# Designing a minibinder for a bacterial DUF3052 domain-containing protein

Target sequence: MNSAHSPAATVERLGINKDQLILEVGFDTTDCDQALRDAITSKSGAPFLDATAQEVVDVVILWWREDDGDLVDELVDALTYLTEDGPIWLFTPKMGRSGYVEASDIQDAAPTAGMSVTTSFSVGADWSATRFVARHAGSNKKKSK

Starting binder sequence: QEEEDESIERIAKAIKKLRRLLFEAYEEYEEAKEEADDDDDDDDDKEFSEEKIEIYSRILERFEERLEFFEEFLERRRRRSQQ

Predicted starting complex, target first:
């Protein structure tokens, strides 16, 4: 509660807004941050969707550990659910924790999945958050000349 | 009714995004195939090209599968709303 990165402050950094549809993948009560999860749904005003939902979502939250499979495949799957501008927030264990994912592996997966990494930061004591967006997402910044 | 129209529009935009991503992945796939067939390739270039073929083949399959799902879903929603 007295941490510089309270759940509410983290939710603001994630850019979660009211009425957003949010897909969550990989949550586990044994290692994930339930307080953050509760803060996110409190801000959005709705429970998370899971992978069985047949919806286009605004945000994907993905709790990922090194042993969870192929990161590129999982990012591509997540991307197929997203609106044109929506981010994936990848949560990976920090160095020294079981399931730690090297930053270089995260960086290398993005372009192959058709995405760019835009930011990363620490979430509590145990997780790092990394933001992915589709390259050309919802912008007239692309120049065709 | 208003929520359904917004949902249809969101799905249509997602389809547009998937079509762009599919086209870009297909270009990468075809380029990798051309490089793998080049007689001038050395062993490292050939191995890299073959790895790209495998990766983009999986990506294409996932995009095509999801695109088919959303296109079919959108068509069913539009037909029911017009009857």
């Amino acid at each position: 509660m007295n941490s510089a990165h309270s759940p509410a402050a983290t939710v603001e950094r994630l850019g979660i807004n009211k009425d957003q549809l949010i897909l969550e993948v990989g949550f586990d009560t044994t290692d994930c941050d339930q307080a953050l999860r509760d803060a996110i749904t409190s801000k959005s005003g709705a429970p998370f969707l899971d992978a069985t939902a047949q919806e286009v979502v605004d945000v994907v939250i993905l709790w990922w550990r090194e042993d969870d499979g192929d990161l590129v495949d999982e990012l591509v799957d997540a991307l197929t659910y997203l609106t044109e501008d929506g981010p994936i927030w990848l949560f990976t264990p920090k160095m020294g924790r079981s399931g730690y994912v090297e930053a270089s592996d995260i960086q290398d997966a993005a372009p192959t999945a058709g995405m760019s990494v835009t930011t990363s930061f620490s979430v509590g004591a145990d997780w790092s958050a990394t933001r992915f967006v589709a390259r050309h997402a919802g912008s007239n910044k692309k120049k065709s000349k | 009714q208003e929520e359904e129209d917004e949902s249809i529009e969101r799905i249509a935009k997602a389809i547009k995004k998937l079509r762009r991503l599919l086209f870009e992945a297909y270009e990468e796939y075809e380029e990798a195939k051309e490089e793998a067939d080049d007689d001038d390739d050395d062993d490292d270039d050939k191995e890299f090209s073959e790895e790209k073929i495998e990766i983009y083949s999986r990506i294409l399959e996932r995009f095509e599968e999801r695109l088919e799902f959303f296109e079919e879903f959108l068509e069913r929603r539009r037909r029911r709303s017009q009857q």

All structures and changes in binding described here come from computation, and it would take experiments to confirm them.

## Helix 2 and the target's aspartates

Problem: What do R62H and F69L, both in the binder's helix 2, do to the starting design?

Solution: Predicted binding stays about the same, so neither is kept. Binder R62 lies against the target's D73, V76 and D77 and forms salt bridges with the aspartates, whereas H62 retains only the V76 contact. L69 gives up the contact F69 makes with target Q54. The contacts do not explain why these losses cost so little.

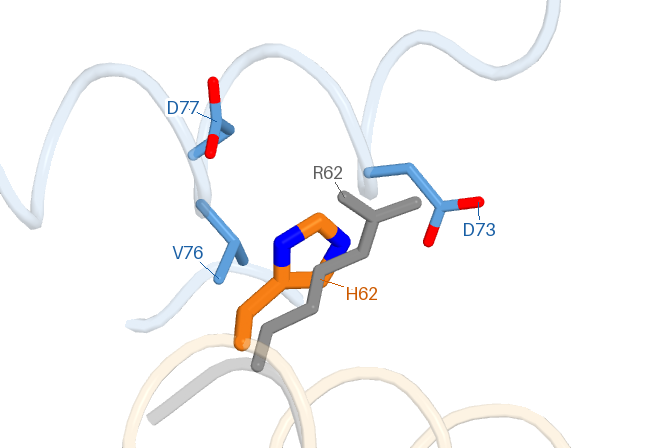
R62H beside target D73, V76 and D77, with the old side chain in gray, the new one in orange and target residues in blue. In every panel, a dashed line is a polar contact in that particular model; the text counts only contacts that most of the models share.

Problem: Does R79A, near the end of helix 2, change binding?

Solution: No real change is predicted, and the starting design stays. Neither side chain has a lasting contact with the target. Binder R62 loses its hold on target D73 in this variant, suggesting that this particular salt bridge is dispensable.

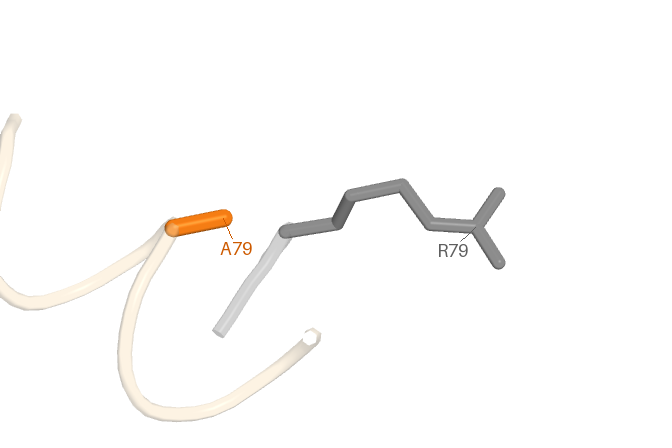
R79A, with no target residue near enough to show.

Problem: How does the binder respond to R62S alone?

Solution: It is predicted to bind more weakly, so R62 remains. Serine loses the salt bridges to target D73 and D77 and only grazes V76. Since the histidine variant also lacks those bridges yet holds its ground, the likelier cause is that serine is too small to cover V76.

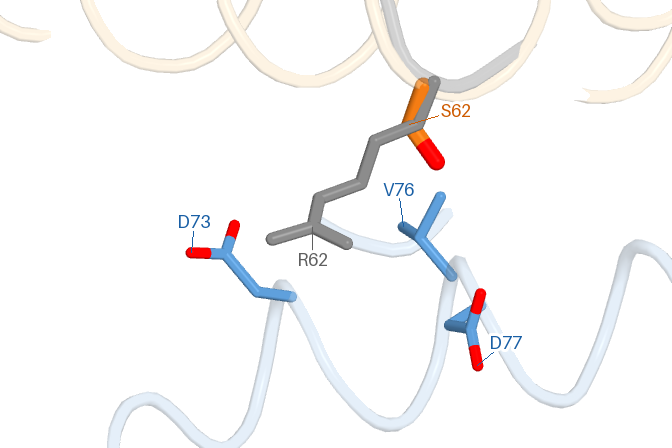
R62S with target D73, V76 and D77.

## Both helices and the edges of the interface

Problem: What happens when L21Y in helix 1 is paired with F69W in helix 2?

Solution: This variant is predicted to bind more tightly and becomes the best design so far. Binder Y21 rests on target L79, as the leucine does, while W69 keeps the contact with target Q54 and also reaches Y81. Elsewhere, binder R20 gains a salt bridge to target E84, and binder F70 and F73 settle against target E55 and Q54, respectively. The larger rings plausibly bury more surface, though neither substitution can be credited alone.

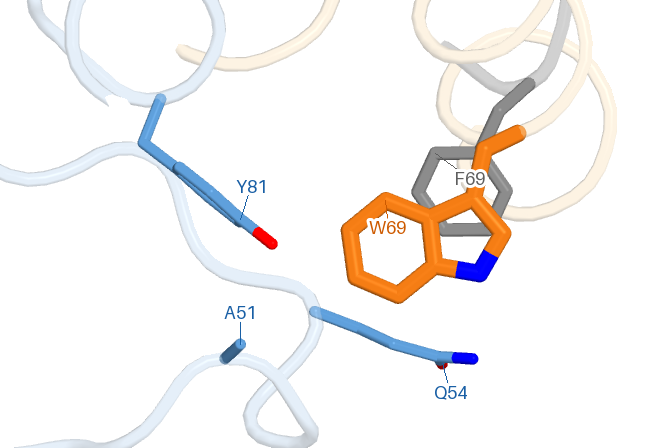
F69W among target A51, Q54 and Y81.

Problem: With Y21 and W69 in place, what follows from E24R in helix 1 and R58Y in helix 2?

Solution: The binder is predicted to bind far more weakly, and the pair is dropped. Binder R58 forms salt bridges with target D70 and D73, but the neutral tyrosine merely leans on D73. Binder R24 picks up target A137, while binder F63 loses target V76. Removing a positive charge from this acidic patch is a likely cause, although E24R may contribute.

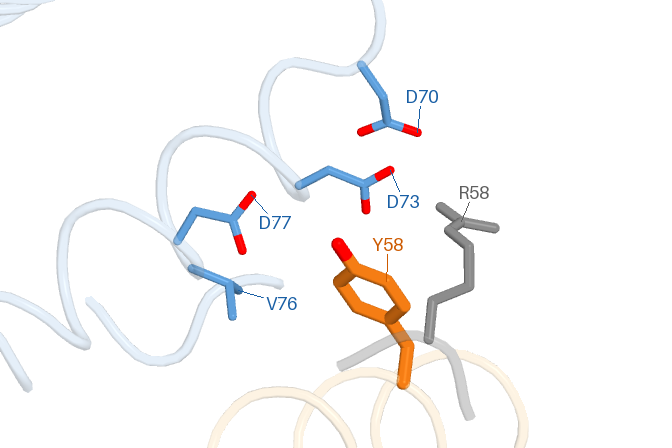
R58Y facing target D70, D73, V76 and D77.

Problem: Does S49L in helix 2 make a difference?

Solution: Predicted binding is essentially unchanged, so S49 stays. Neither serine nor leucine engages the target steadily, and the added hydrophobic surface presumably has nothing there to cover.

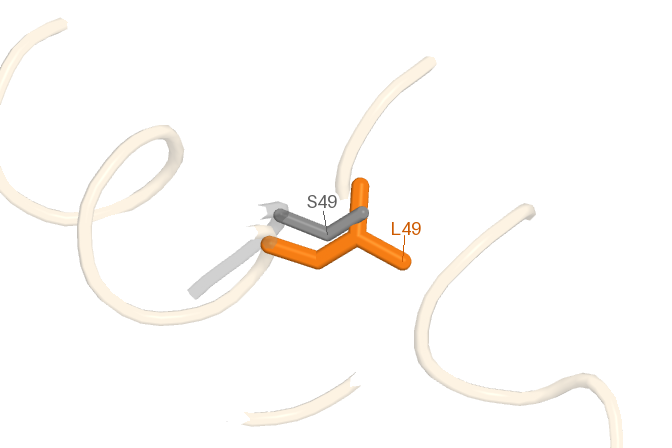
S49L, with no target residue within drawing range.

Problem: How do I11L and R20D in helix 1 compare with the best design so far?

Solution: They come out about level in predicted binding and are not adopted. Either side chain at binder position 11 only brushes target V56. D20 cannot replace the salt bridge from R20 to target E84, and binder F70 loses target E55, while binder E24 gains a contact with target H136. That gain may offset the losses, or the bridge may be worth little.

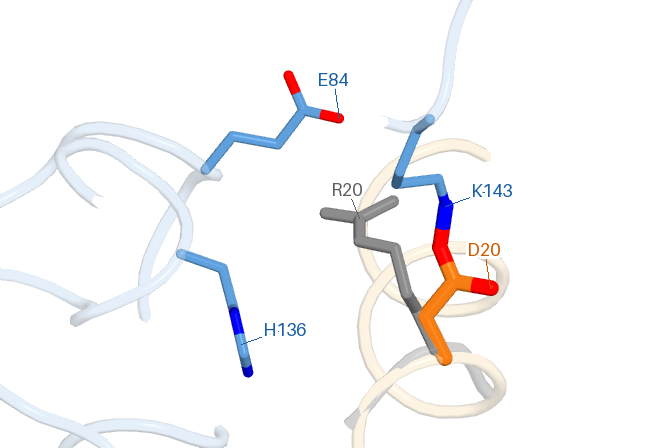
R20D near target E84, H136 and K143.

## Around the target's T112 and V56

Problem: What is the effect of I55A together with I59H in helix 2?

Solution: The variant is expected to bind about as well as before, and both isoleucines stay. A55 loses a glancing contact with target T112. H59 sits against target V76, as I59 does, and adds a hydrogen bond to target D73. Such a bond may only repay the cost of taking polar groups out of water.

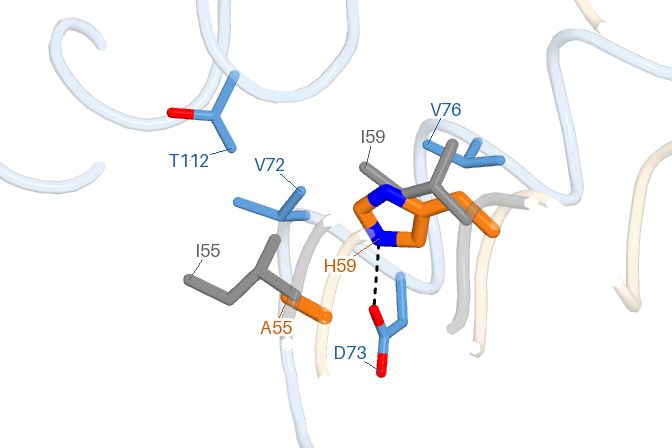
I59H and I55A with target V72, D73, V76 and T112.

Problem: What does A14Q do in helix 1?

Solution: With this substitution the binder is predicted to bind more tightly, and Q14 joins the best design so far. Glutamine preserves alanine's contact with target V56 and extends to hydrogen-bond with the backbone of target T80 and L82. Binder K17 also comes to rest on target E84. The gain probably arises because glutamine is long enough to bring its amide to the target's main chain without giving up the existing packing.

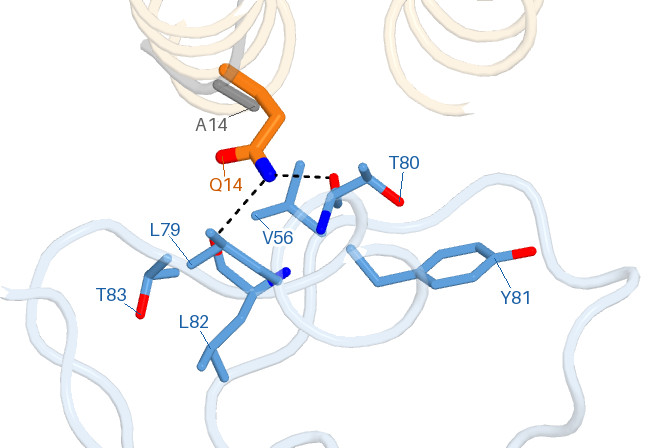
A14Q among target V56, L79, T80, Y81, L82 and T83.

Problem: With Q14 present, how does I55A fare by itself?

Solution: It leaves predicted binding much as it is and is not carried forward. Both isoleucine and alanine only skim target T112. In the variant, binder Y56 and I59 make contact with T112, and I59 also meets target V72, so neighbors may compensate for the smaller side chain.

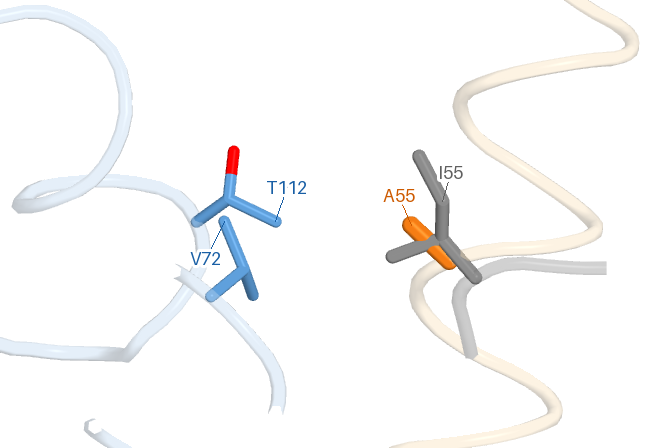
I55A beside target V72 and T112.

Problem: What about Y56H, one position along helix 2?

Solution: The prediction shows no clear difference, so Y56 stays. The tyrosine has only a light contact with target T112 in this design, and histidine has none that persists. There seems to be little to lose here.

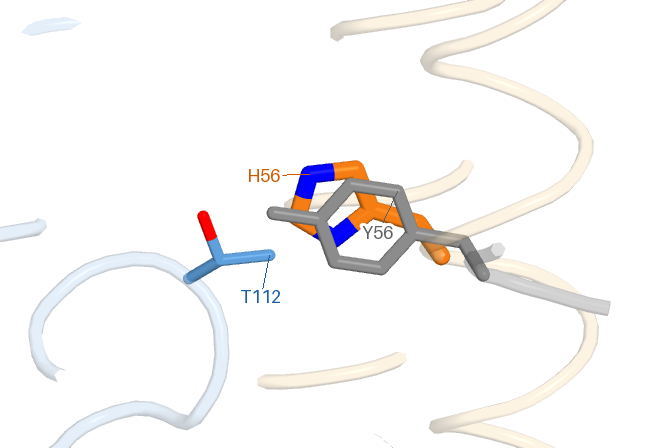
Y56H next to target T112.

## The target's D73 to E84 stretch and its surroundings

Problem: What comes of combining K17L in helix 1 with R62I in helix 2?

Solution: The resulting variant is predicted to bind more tightly, making it the best design so far. L17 keeps the contact with target E84 but gives up lysine's hydrogen bonds to the backbone of target L79 and L82. I62 loses a salt bridge to target D77 and a hydrogen bond to the D73 backbone, yet still covers D73, V76 and D77. Binder I59 also gains target V72.

Taken with the histidine and serine variants, this suggests that position 62 needs enough bulk to cover V76 more than it needs charge. Because the substitutions arrive together, their separate contributions are unknown.

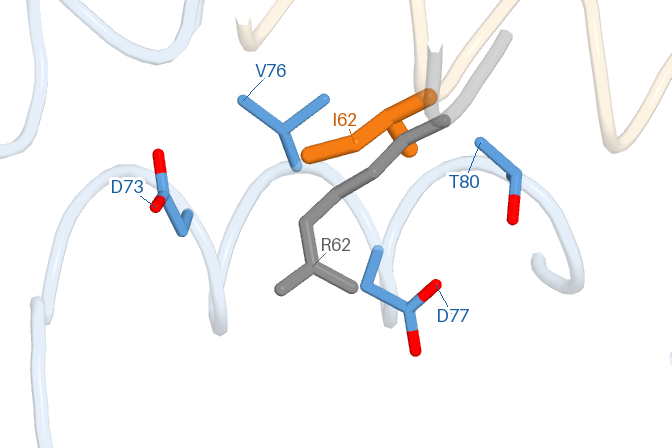
R62I against target D73, V76, D77 and T80.

Problem: Do the charge changes E31K in helix 1 and K52Q in helix 2 matter?

Solution: Computed binding holds steady, and neither is retained. These binder positions make no consistent contact with the target before or after, which probably explains why their charges have so little effect.

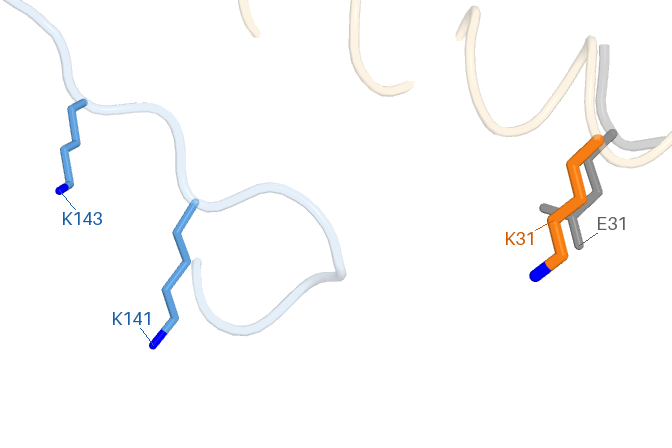
E31K with target K141 and K143.

Problem: How does the binder fare with L17K in helix 1 and R66Y in helix 2?

Solution: It is predicted to bind far more weakly, so L17 and R66 stay. The variant cannot be placed reliably on the target, leaving its contacts unknown. Beforehand, binder L17 touches target E84, while binder R66 forms a salt bridge with target D77 and lies along target T80 and Y81, hydrogen-bonding to them.

Tyrosine lacks the charge and flexibility that suit arginine to this network. Since earlier designs accommodate K17, R66Y is the stronger suspect, though it is not tested alone.

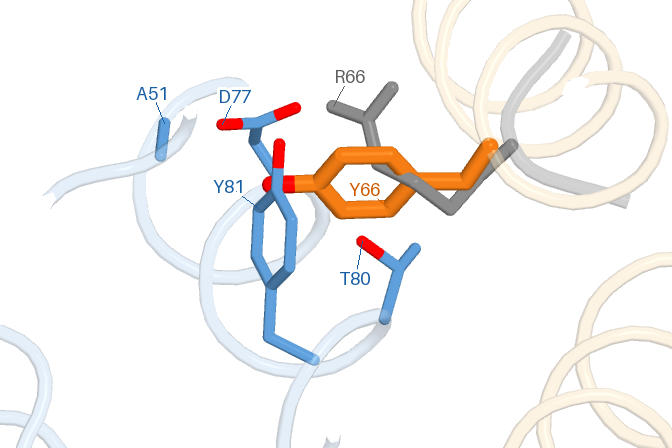
R66Y overlaid on the earlier design's pose, with target A51, D77, T80 and Y81.

Problem: What results from K16P in helix 1 and D40G in the binder's loop?

Solution: Binding is predicted to be comparable, and the best design so far is unchanged. Neither position holds on to the target in either form. Elsewhere, binder S7 gains a hydrogen bond to target E55, binder R10 meets target L21, and binder I59 meets target T112. Meanwhile, binder W69 loses target Y81 and binder F73 loses target Q54. Proline tends to distort helices, which might account for this reshuffling.

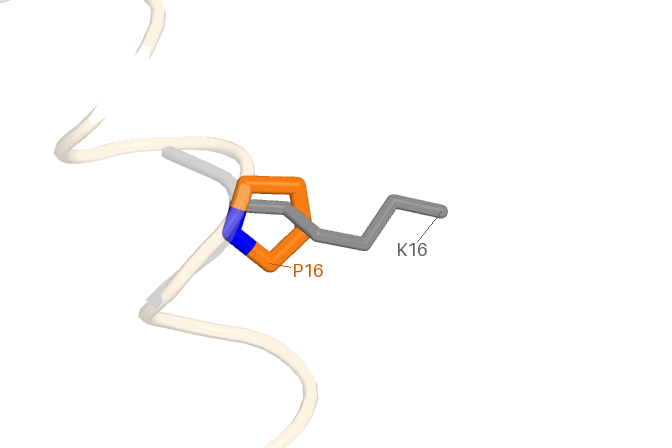
K16P, with no target residue close enough to appear.

Problem: How do K52Q and R77K in helix 2 affect binding?

Solution: The predicted effect is negligible, and the pair is left out. Binder position 52 still has no stable contact with the target. K77 keeps the positive charge of R77 but not its salt bridge to target E55, so that peripheral bridge appears to add little.

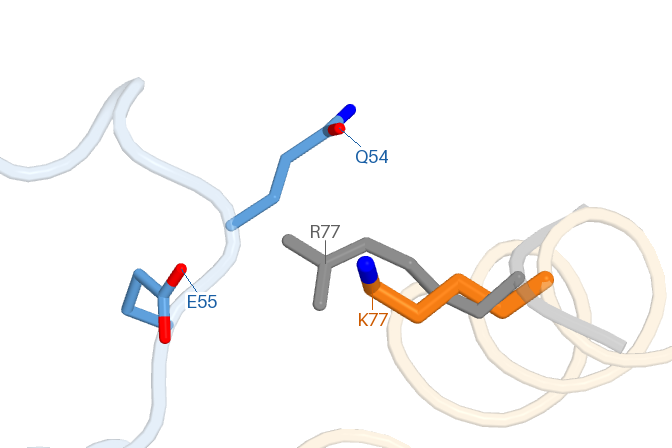
R77K near target Q54 and E55.

## The interface as a whole

The best design overall carries A14Q, K17L, L21Y, R62I and F69W, and is predicted to bind far more tightly than the starting design, with an interface modelled with confidence.

Final binder sequence: QEEEDESIERIAKQIKLLRRYLFEAYEEYEEAKEEADDDDDDDDDKEFSEEKIEIYSRILEIFEERLEWFEEFLERRRRRSQQ

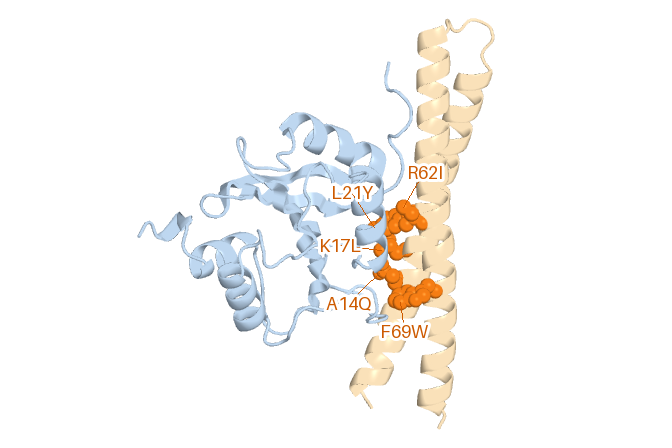
The final complex, with the target in pale blue, the binder in pale orange and side chains that differ from the start as orange spheres.

On the binder's helix 1, the predictions favor glutamine at position 14, where it touches target V56 and hydrogen-bonds to the backbone of target T80 and L82. This is the only gain traced to a single substitution. Binder L17 against target E84 and binder Y21 against target L79 are each favored as part of a pair. Binder R10, paired with target D58, and binder L18, on target T80, also line the interface but are never varied.

On helix 2, the predictions favor keeping arginine at positions 58 and 66, the former facing target D70 and D73 and the latter target D77, T80 and Y81, although the evidence comes from paired substitutions. Between them, position 62 appears to need a side chain large enough to cover target V76, such as isoleucine, alongside binder I59 and F63. Farther along, the favored design sets the aromatic W69, F70 and F73 against the surface formed by target Q54, E55, V56 and Y81.

The predictions argue against a residue as small as serine at binder position 62 and, less directly, against tyrosine in place of R58 or R66. They give little reason to alter positions that do not reach the target, or to prioritize the outlying salt bridges made by binder R20 and R77.